Design review: a 91-residue minibinder against a TfoX N-terminal domain-containing protein

The most distinctive feature of this site is a phenylalanine on a target loop, the second of two in a row. In the starting model it is touched by more binder side chains than any other target residue. Around it lie a second aromatic patch and several lysines, so the surface offers both greasy and positively charged features. The target is the TfoX N-terminal domain-containing protein from Alphaproteobacteria, and the sequence used may be one domain of it.

Target sequence: MAQPWLNELSELVEGLTGSGVDREKITCKHFFSGAAAYVGGQIFMSLSPAGLALKLPEVDCVTLMADGGKPLKYFAKSPVKKGYVVLPDKVGKDNEQLHGWISRSLGHVDQTITNAKEIS

Starting binder sequence: MKEFLKEFRKLSKKDRKIVINAAKEIIAAGKRAKKNGKSVTTELYKAFSRLMDKYENQPEVMNLIYYILMLAVASKDLSKLEELLKIIESQ

Modelled complex:
Amino acid sequence: MAQPWLNELSELVEGLTGSGVDREKITCKHFFSGAAAYVGGQIFMSLSPAGLALKLPEVDCVTLMADGGKPLKYFAKSPVKKGYVVLPDKVGKDNEQLHGWISRSLGHVDQTITNAKEIS
Amino acid sequence: MKEFLKEFRKLSKKDRKIVINAAKEIIAAGKRAKKNGKSVTTELYKAFSRLMDKYENQPEVMNLIYYILMLAVASKDLSKLEELLKIIESQ
């Protein structure tokens, strides 16, 4: 079966440069009707009919929503998924902005992973 | 159904338990909604949202929970999901 979301997300990840995170540690998986990207076993990005969404700190989500982003709802009848934002189309089409926000998401999620490892 | 069971059987014992408990949680949410005169579909999606908050980092598990949600949404009386639960609990 064709997985256009998974292929598209995988190509996006392969195109990342200067992310500060080893791209080889990023895994893309089928996720509902789309795809999600994981770093260190943690989701940080999803691509689906709901759009291209990033897991980010609240302040960054607010910034992107003020710039045309949207809250993430995987389904019309679902509650808003906290901690995520759907990128504005203009950001998604601008590689420099897109990669900058992806890098912030990776840093956010990676910091969570680092803190968990220090405790364990 | 056959694809669900194929993927379910690939899971670890721990992850199978998660899927079983998720099915029970979704059934309970649907039954409570019917009993209380609330929207069954709305309460099913709320239960799914709580499960996604817990298991978003396990895509294989979440994809099976998604199937369970879709089965529950499609079933007018939850009977197909209750039948599935009996099957997977017997594993």
């Amino acid at each position: 079966m064709a997985q256009p979301w998974l292929n598209e997300l995988s190509e996006l990840v392969e195109g990342l440069t200067g992310s500060g995170v080893d791209r080889e540690k990023i895994t893309c998986k089928h996720f509902f009707s789309g795809a999600a990207a994981y770093v260190g076993g943690q989701i940080f990005m999803s691509l689906s009919p709901a759009g291209l969404a990033l897991k980010l700190p609240e302040v960054d989500c607010v910034t992107l929503m003020a710039d045309g982003g949207k809250p993430l709802k995987y389904f019309a009848k679902s509650p808003v998924k906290k901690g995520y934002v759907v990128l504005p189309d203009k950001v998604g089409k601008d590689n420099e902005q897109l990669h900058g926000w992806i890098s912030r998401s990776l840093g956010h999620v990676d910091q969570t992973i680092t803190n968990a490892k220090e405790i364990s | 159904m056959k694809e669900f069971l194929k993927e379910f059987r690939k899971l670890s014992k721990k992850d199978r338990k998660i899927v079983i408990n998720a099915a029970k949680e979704i059934i309970a949410a649907g039954k409570r909604a019917k009993k209380n005169g609330k929207s069954v579909t709305t309460e099913l999606y709320k239960a799914f949202s709580r499960l996604m908050d817990k298991y978003e980092n396990q895509p294989e598990v979440m994809n099976l929970i998604y199937y369970i949600l879709m089965l529950a949404v499609a079933s007018k009386d939850l009977s197909k999901l209750e039948e599935l639960l009996k099957i997977i609990e017997s594993q």

That phenylalanine is F32 of the target. In the starting model, binder helix 3 (T41, Y45, F48, S49, M52, D53) lay over target residues F32, Y74, F75, K77, P79 and K81. Binder helix 4 (P59, E60, M62, N63, Y66) covered K29 through F32, Y38 and F75. The loop between the helices placed E56 and N57 against Y38, Q42, I43, K55, K81 and Y84. Every structure and every outcome below was computed, and none has been tested at the bench.

1. The first variant combined S to R at position 49 with E to P at position 56. On helix 3, S49 had packed against target P79. In the loop, E56 had formed salt bridges with K55 and K81, a hydrogen bond to Y84 and a backbone hydrogen bond to Y38, and had rested on I43. The pair was predicted to be severely damaging, and the starting design stayed in place. The model gave no dependable placement for either new residue. Proline carries no charge, so losing the lysine pairing is a plausible cause, though R49 may have contributed.

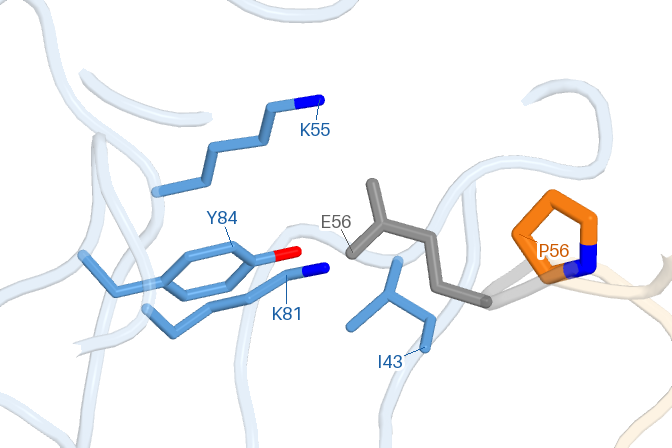
E to P at position 56 beside target residues I43, K55, K81 and Y84, with the old side chain gray, the new one orange and the target blue. The close-ups each come from a single predicted structure, whose polar contacts are dashed; the discussion ignores those that don't recur across predictions.

2. Both replacements here were on helix 4: P to I at position 59, where P59 had packed on K29 and Y38, and Y to W at position 66, where Y66 had packed on F32 and F75. The variant was predicted to destabilize the complex, by a clear but not extreme margin, and was dropped. Yet I59 kept both old contacts and added F31, while W66 still covered F32 and F75. The contacts do not explain the loss; the larger side chains may simply have fitted less well.

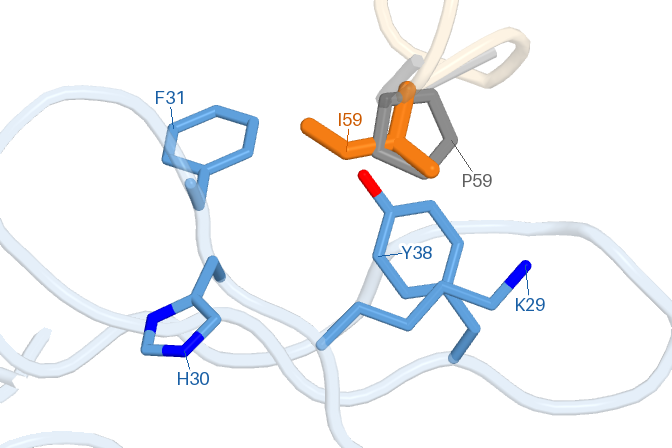
P to I at position 59, shown with target residues K29, H30, F31 and Y38.

3. This variant paired T to D at position 41 with E to W at position 56. T41, on helix 3, had packed on K77; E56 had held its network around K55, K81, Y84 and Y38. The prediction was strongly damaging, so neither change was kept. D41 did gain a salt bridge with K77. W56 packed on F31, I43, Y74, K81 and Y84 and kept a hydrogen bond to Y84, but lost both salt bridges and the backbone bond to Y38. The likely reason is that an uncharged ring, however well packed, could not replace the acid between two lysines.

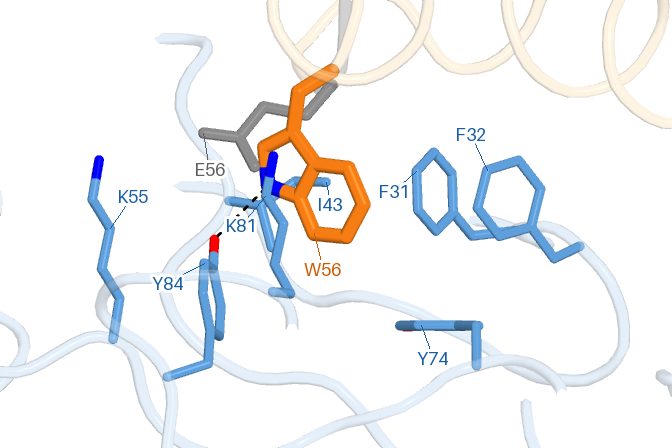
E to W at position 56, with target residues F31, F32, I43, K55, Y74, K81 and Y84 drawn.

4. Three replacements were made together: K to E at position 2, E to K at position 3, and T to E at position 41. The first two lie on helix 1, where neither old residue had a steady contact with the target; T41 had packed on K77. The set was predicted to be tolerated, with essentially no change, and the best design so far was left as it was. Positions 2 and 3 still made no steady contact. E41 kept its packing on K77 and added a salt bridge, as expected when an acid faces a lysine, but no net gain was predicted.

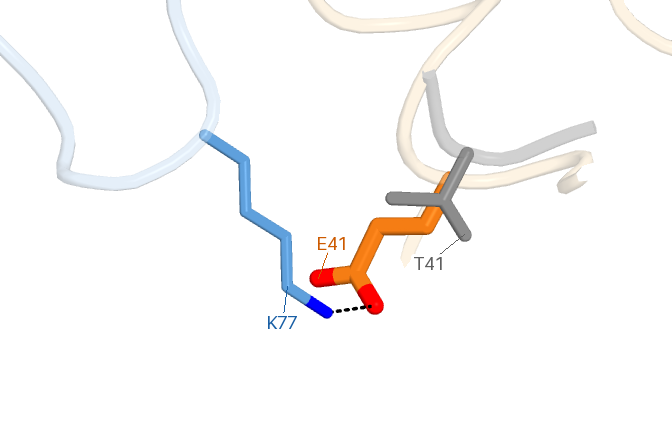
T to E at position 41, facing target residue K77.

5. Two neighboring loop residues changed: E to L at position 56 and N to Y at position 57. E56 had engaged K55, K81, Y84, Y38 and I43. N57 had packed on Q42, with side-chain hydrogen bonds to Q42 and to the backbone of I43. Together the changes were predicted to destabilize the complex heavily, and they were not carried forward. No reliable position was modeled for L56 or Y57. Leucine has neither charge nor hydrogen-bonding groups in its side chain, which probably hurt, but Y57 was also much larger than N57, and the two effects cannot be separated.

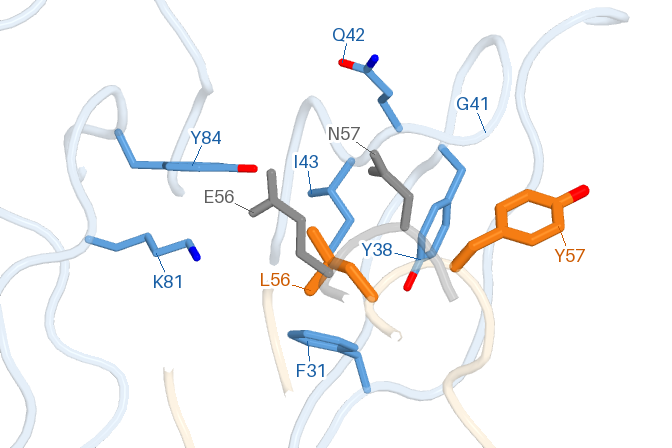
E to L at position 56 and N to Y at position 57, near target residues F31, Y38, G41, Q42, I43, K81 and Y84.

6. The replacements were K to I at position 46 on helix 3, and M to L at position 62 and N to Y at position 63 on helix 4. K46 had only grazed P79, M62 had packed on F32, and N63 had used its side chain to hydrogen-bond the backbone of H30 and F32. The variant was predicted to be damaging, to a moderate degree, and was set aside. L62 covered F31 as well as F32, while I46 and Y63 had no steady contact. The lost hydrogen bonds of N63 are the likeliest cause, since a bulky phenol is a poor stand-in for a small amide.

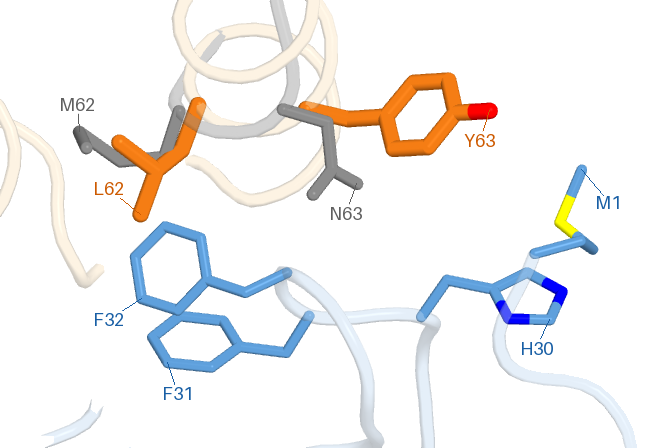
M to L at position 62 and N to Y at position 63, with target residues M1, H30, F31 and F32.

7. This variant carried F to N at position 48, M to N at position 52 and S to A at position 90. On helix 3, F48 had packed on F32 and F75, and M52 on F32, Y74 and K81; S90, on helix 5, had no steady contact. The trio was predicted to stabilize the complex, and all three replacements were carried forward as the new best design. N48 retained only a slight touch on F75. N52 still packed on F32 and K81 and gained a hydrogen bond to K81, while A90 remained away from the target. A polar side chain beside a lysine may have helped at position 52, but the trial does not divide the credit.

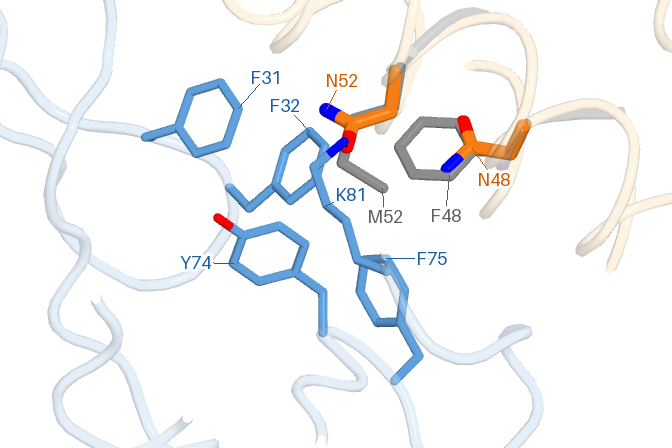
M to N at position 52 and F to N at position 48, beside target residues F31, F32, Y74, F75 and K81.

8. Built on that design, the next variant had Y to Q at position 45 and E to Q at position 56. Y45, on helix 3, had packed on F75, K77 and S78; E56 held its usual loop network. The pair was predicted to be badly damaging, and the best design so far was retained. Neither glutamine received a trustworthy placement. Glutamine is close to glutamate in size but neutral, which points toward lost charge at 56; the lost aromatic ring at 45 could equally have mattered.

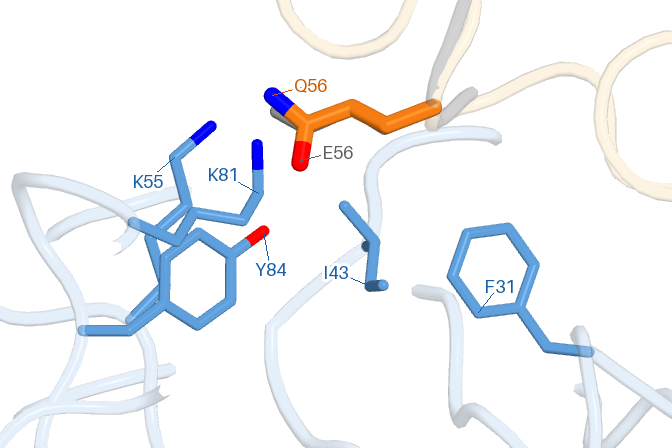
E to Q at position 56, laid onto the earlier design's pose, with target residues F31, I43, K55, K81 and Y84.

9. Three acids were replaced: D to A at position 53, E to Q at position 56, and E to D at position 60. D53 had formed a salt bridge with K81, E56 had bridged K55 and K81, and E60, on helix 4, had paired with K29. A large destabilization was predicted, and nothing was kept. The new residues had no dependable modeled positions. Two of the changes removed negative charge opposite lysines and the third shortened an acid, so weakened charge pairing is the simplest inference, without a way to rank the three.

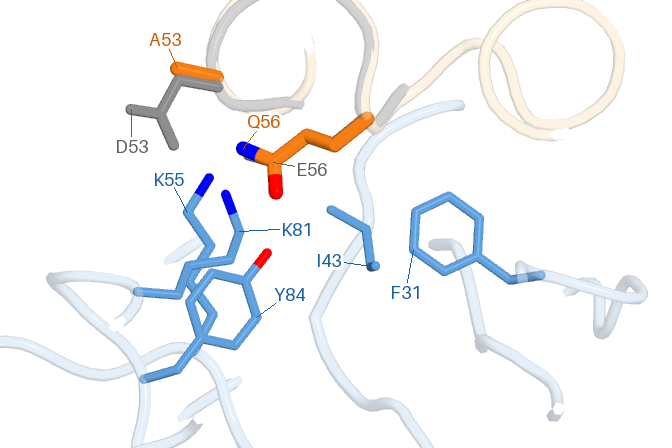
E to Q at position 56 and D to A at position 53, laid onto the earlier design's pose, near target residues F31, I43, K55, K81 and Y84.

10. Here E to L at position 56 was joined by Y to L at position 66. E56 had its salt bridges to K55 and K81 and its bonds to Y84 and Y38, while Y66 had packed on F32 and F75. The variant was predicted to be strongly damaging and was discarded. Neither leucine could be placed with any assurance. Loss of the acid's charge is a reasonable explanation, although removing an aromatic ring that had faced two phenylalanines may have added to it.

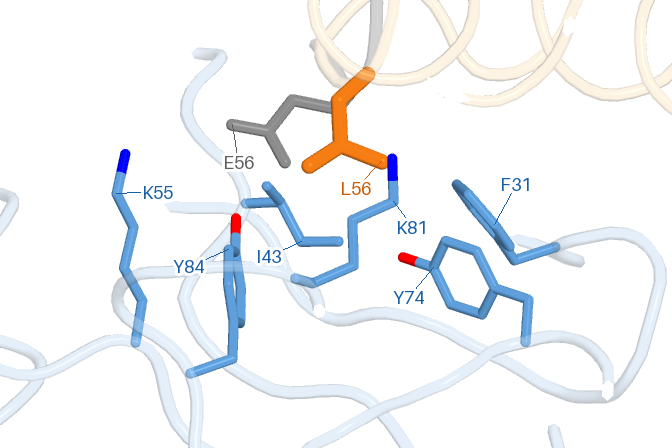
E to L at position 56, with target residues F31, I43, K55, Y74, K81 and Y84.

11. The replacements were N to W at position 48, N to T at position 57 and E to D at position 60. N48 had scarcely touched F75; N57 had packed on Q42 and hydrogen-bonded the backbone of I43; E60 had held a salt bridge with K29. The outcome was predicted to be severely damaging, and the design was not advanced. W48 packed broadly on F32, Y74 and F75, but T57 kept only Q42, and the shorter D60 lost K29. The polar contacts lost at 57 and 60 probably outweighed the added aromatic packing.

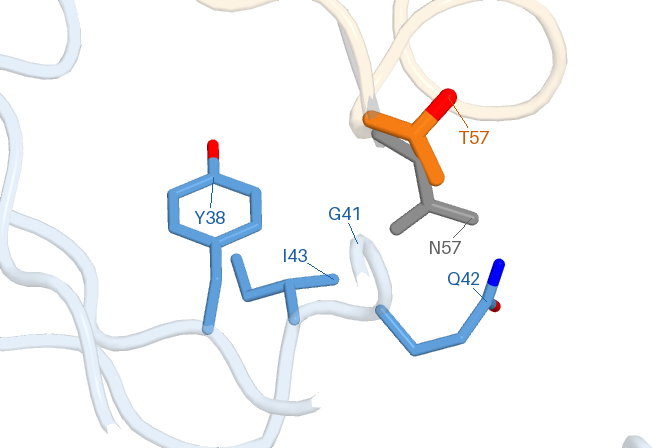
N to T at position 57, beside target residues Y38, G41, Q42 and I43.

12. This variant combined T to E at position 41, E to I at position 56 and L to F at position 69. T41 now only brushed K77, E56 held its full network, and L69, on helix 4, lightly touched F75. The set was predicted to destabilize the complex greatly and was rejected. E41 gained packing and a salt bridge with K77, and F69 packed on F75. I56 kept the backbone bond to Y38 and its packing on I43, yet lost K55, K81 and Y84. Those missing side-chain interactions are the likely cause.

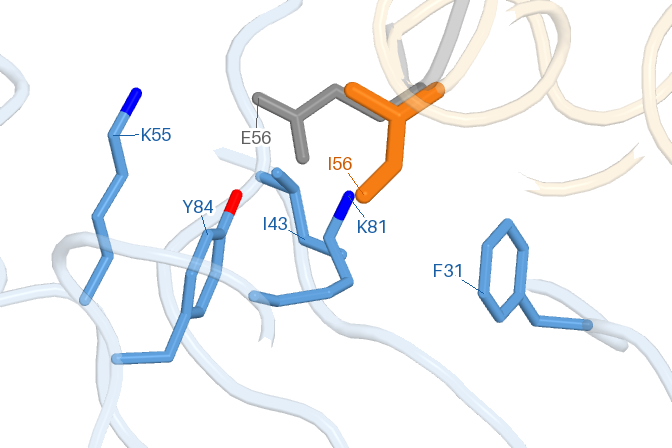
E to I at position 56, shown with target residues F31, I43, K55, K81 and Y84.

13. E to Y at position 56 was paired with Y to Q at position 66. The old E56 had bridged K55 and K81 and bonded to Y84 and Y38; the old Y66 had packed on F32 and F75. Once more the variant was predicted to be heavily damaging, leaving the best design so far unchanged. No firm contacts could be read for Y56 or Q66. Tyrosine is polar but normally uncharged, so it would not be expected to replace the salt bridges; the loss of the ring at 66 remains a second possible cause.

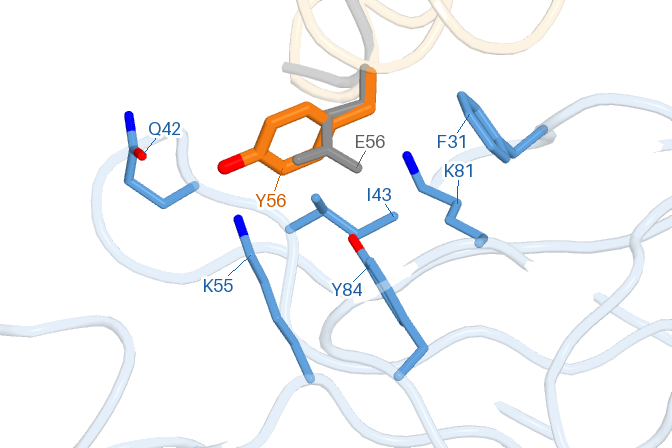
E to Y at position 56, laid onto the earlier design's pose, with target residues F31, Q42, I43, K55, K81 and Y84.

14. The changes were M to P at position 1, in the loop at the start of the chain, and T to E at position 41. M1 had no steady contact with the target, and T41 only skimmed K77. The pair was predicted to be advantageous, and both replacements were carried into a new best design. P1 still made no steady contact, whereas E41 packed on K77 and formed a salt bridge with it. Opposite charges offer a sensible reason for a gain at 41, but a contribution from P1 cannot be excluded.

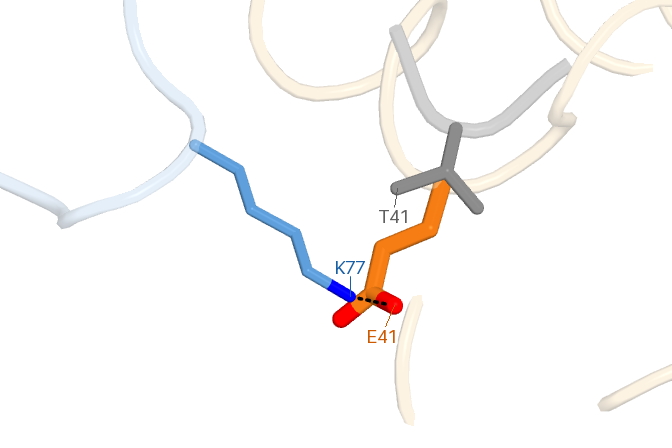
T to E at position 41, with target residue K77.

15. On this newer background came F to M at position 4, N to F at position 48 and M to K at position 70. F4, on helix 1, and M70, on helix 4, had no steady contacts, and N48 only grazed F32 and F75. The combination was predicted to be tolerated, roughly level with the best design so far, which was kept. F48 again packed on both phenylalanines, while M4 and K70 stayed clear of the target. The extra aromatic contact apparently brought no net benefit in this combination.

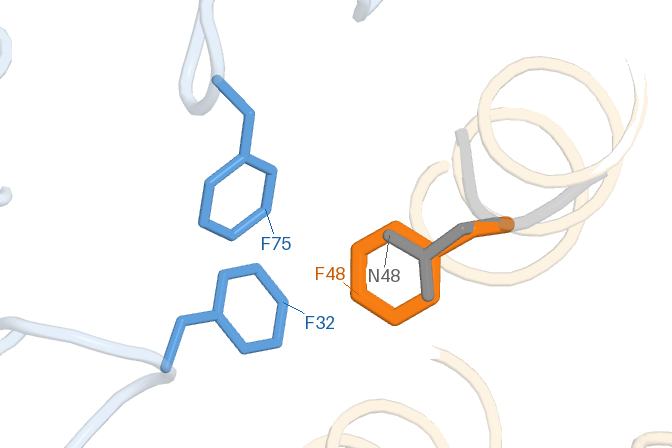
N to F at position 48, near target residues F32 and F75.

16. This variant placed W for K at position 46 and Y for P at position 59. K46 had barely met P79, and P59 had packed on K29 and Y38. The prediction was strongly damaging, and both replacements were left out. W46 packed on F75, K77, S78 and P79, and Y59 reached T27 as well as K29 and Y38. Meanwhile E41 lost its packing and salt bridge with K77. The two bulky side chains may have disturbed that charge pairing, though which one was responsible is unclear.

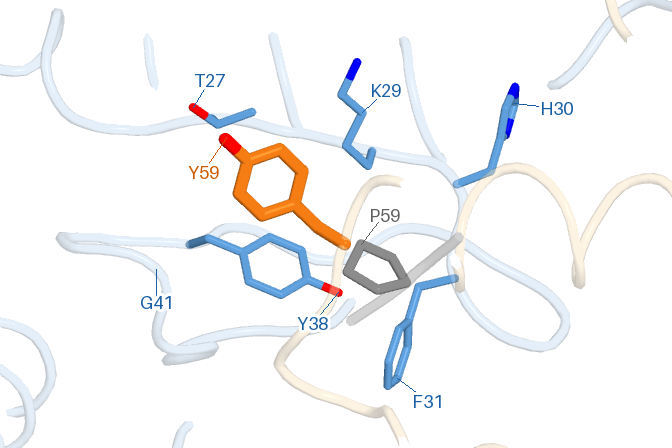
P to Y at position 59, with target residues T27, K29, H30, F31, Y38 and G41.

The overall best design was therefore the one from variant 14, predicted to bind better than the start. It carries P1, E41, N48, N52 and A90.

Final binder sequence: PKEFLKEFRKLSKKDRKIVINAAKEIIAAGKRAKKNGKSVETELYKANSRLNDKYENQPEVMNLIYYILMLAVASKDLSKLEELLKIIEAQ

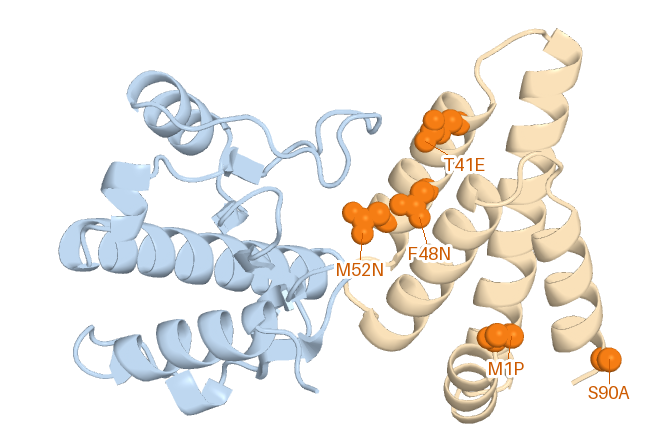
The whole final complex, with the target pale blue, the binder pale orange and the side chains that differ from the start as orange spheres.

What this target wants from a binder, as far as the predictions show, is acids set against its lysines and a modest, well-fitted cover over its phenylalanines. Position 56 favors glutamate, which meets K55, K81 and Y84: P, W, L, Q, I and Y all appeared in heavily damaging variants, always with other changes. D53 opposite K81 and E60 opposite K29 also look worth keeping, though A53 and D60 were never tested alone. At position 41, glutamate suits K77; it was tolerated in one combination and part of a gain in another, but did not rescue a variant that lacked E56.

Small amides appear to suit positions 57 and 63, where the side chains reach the target's backbone. Asparagine at 52 can meet K81. Aromatic residues at 45 and 66 cover F75, with Y66 also on F32, and keeping tyrosine at both is the cautious choice. Position 48 tolerated either asparagine or phenylalanine, so filling it is optional. P59 is best left alone, since both larger replacements came in losing variants.

The predictions favor avoiding neutral side chains at 56 and bulky ones at 46, 59 and 63. Above all, added contact area is a poor guide here: several variants packed more widely on the target and were still predicted to bind less well.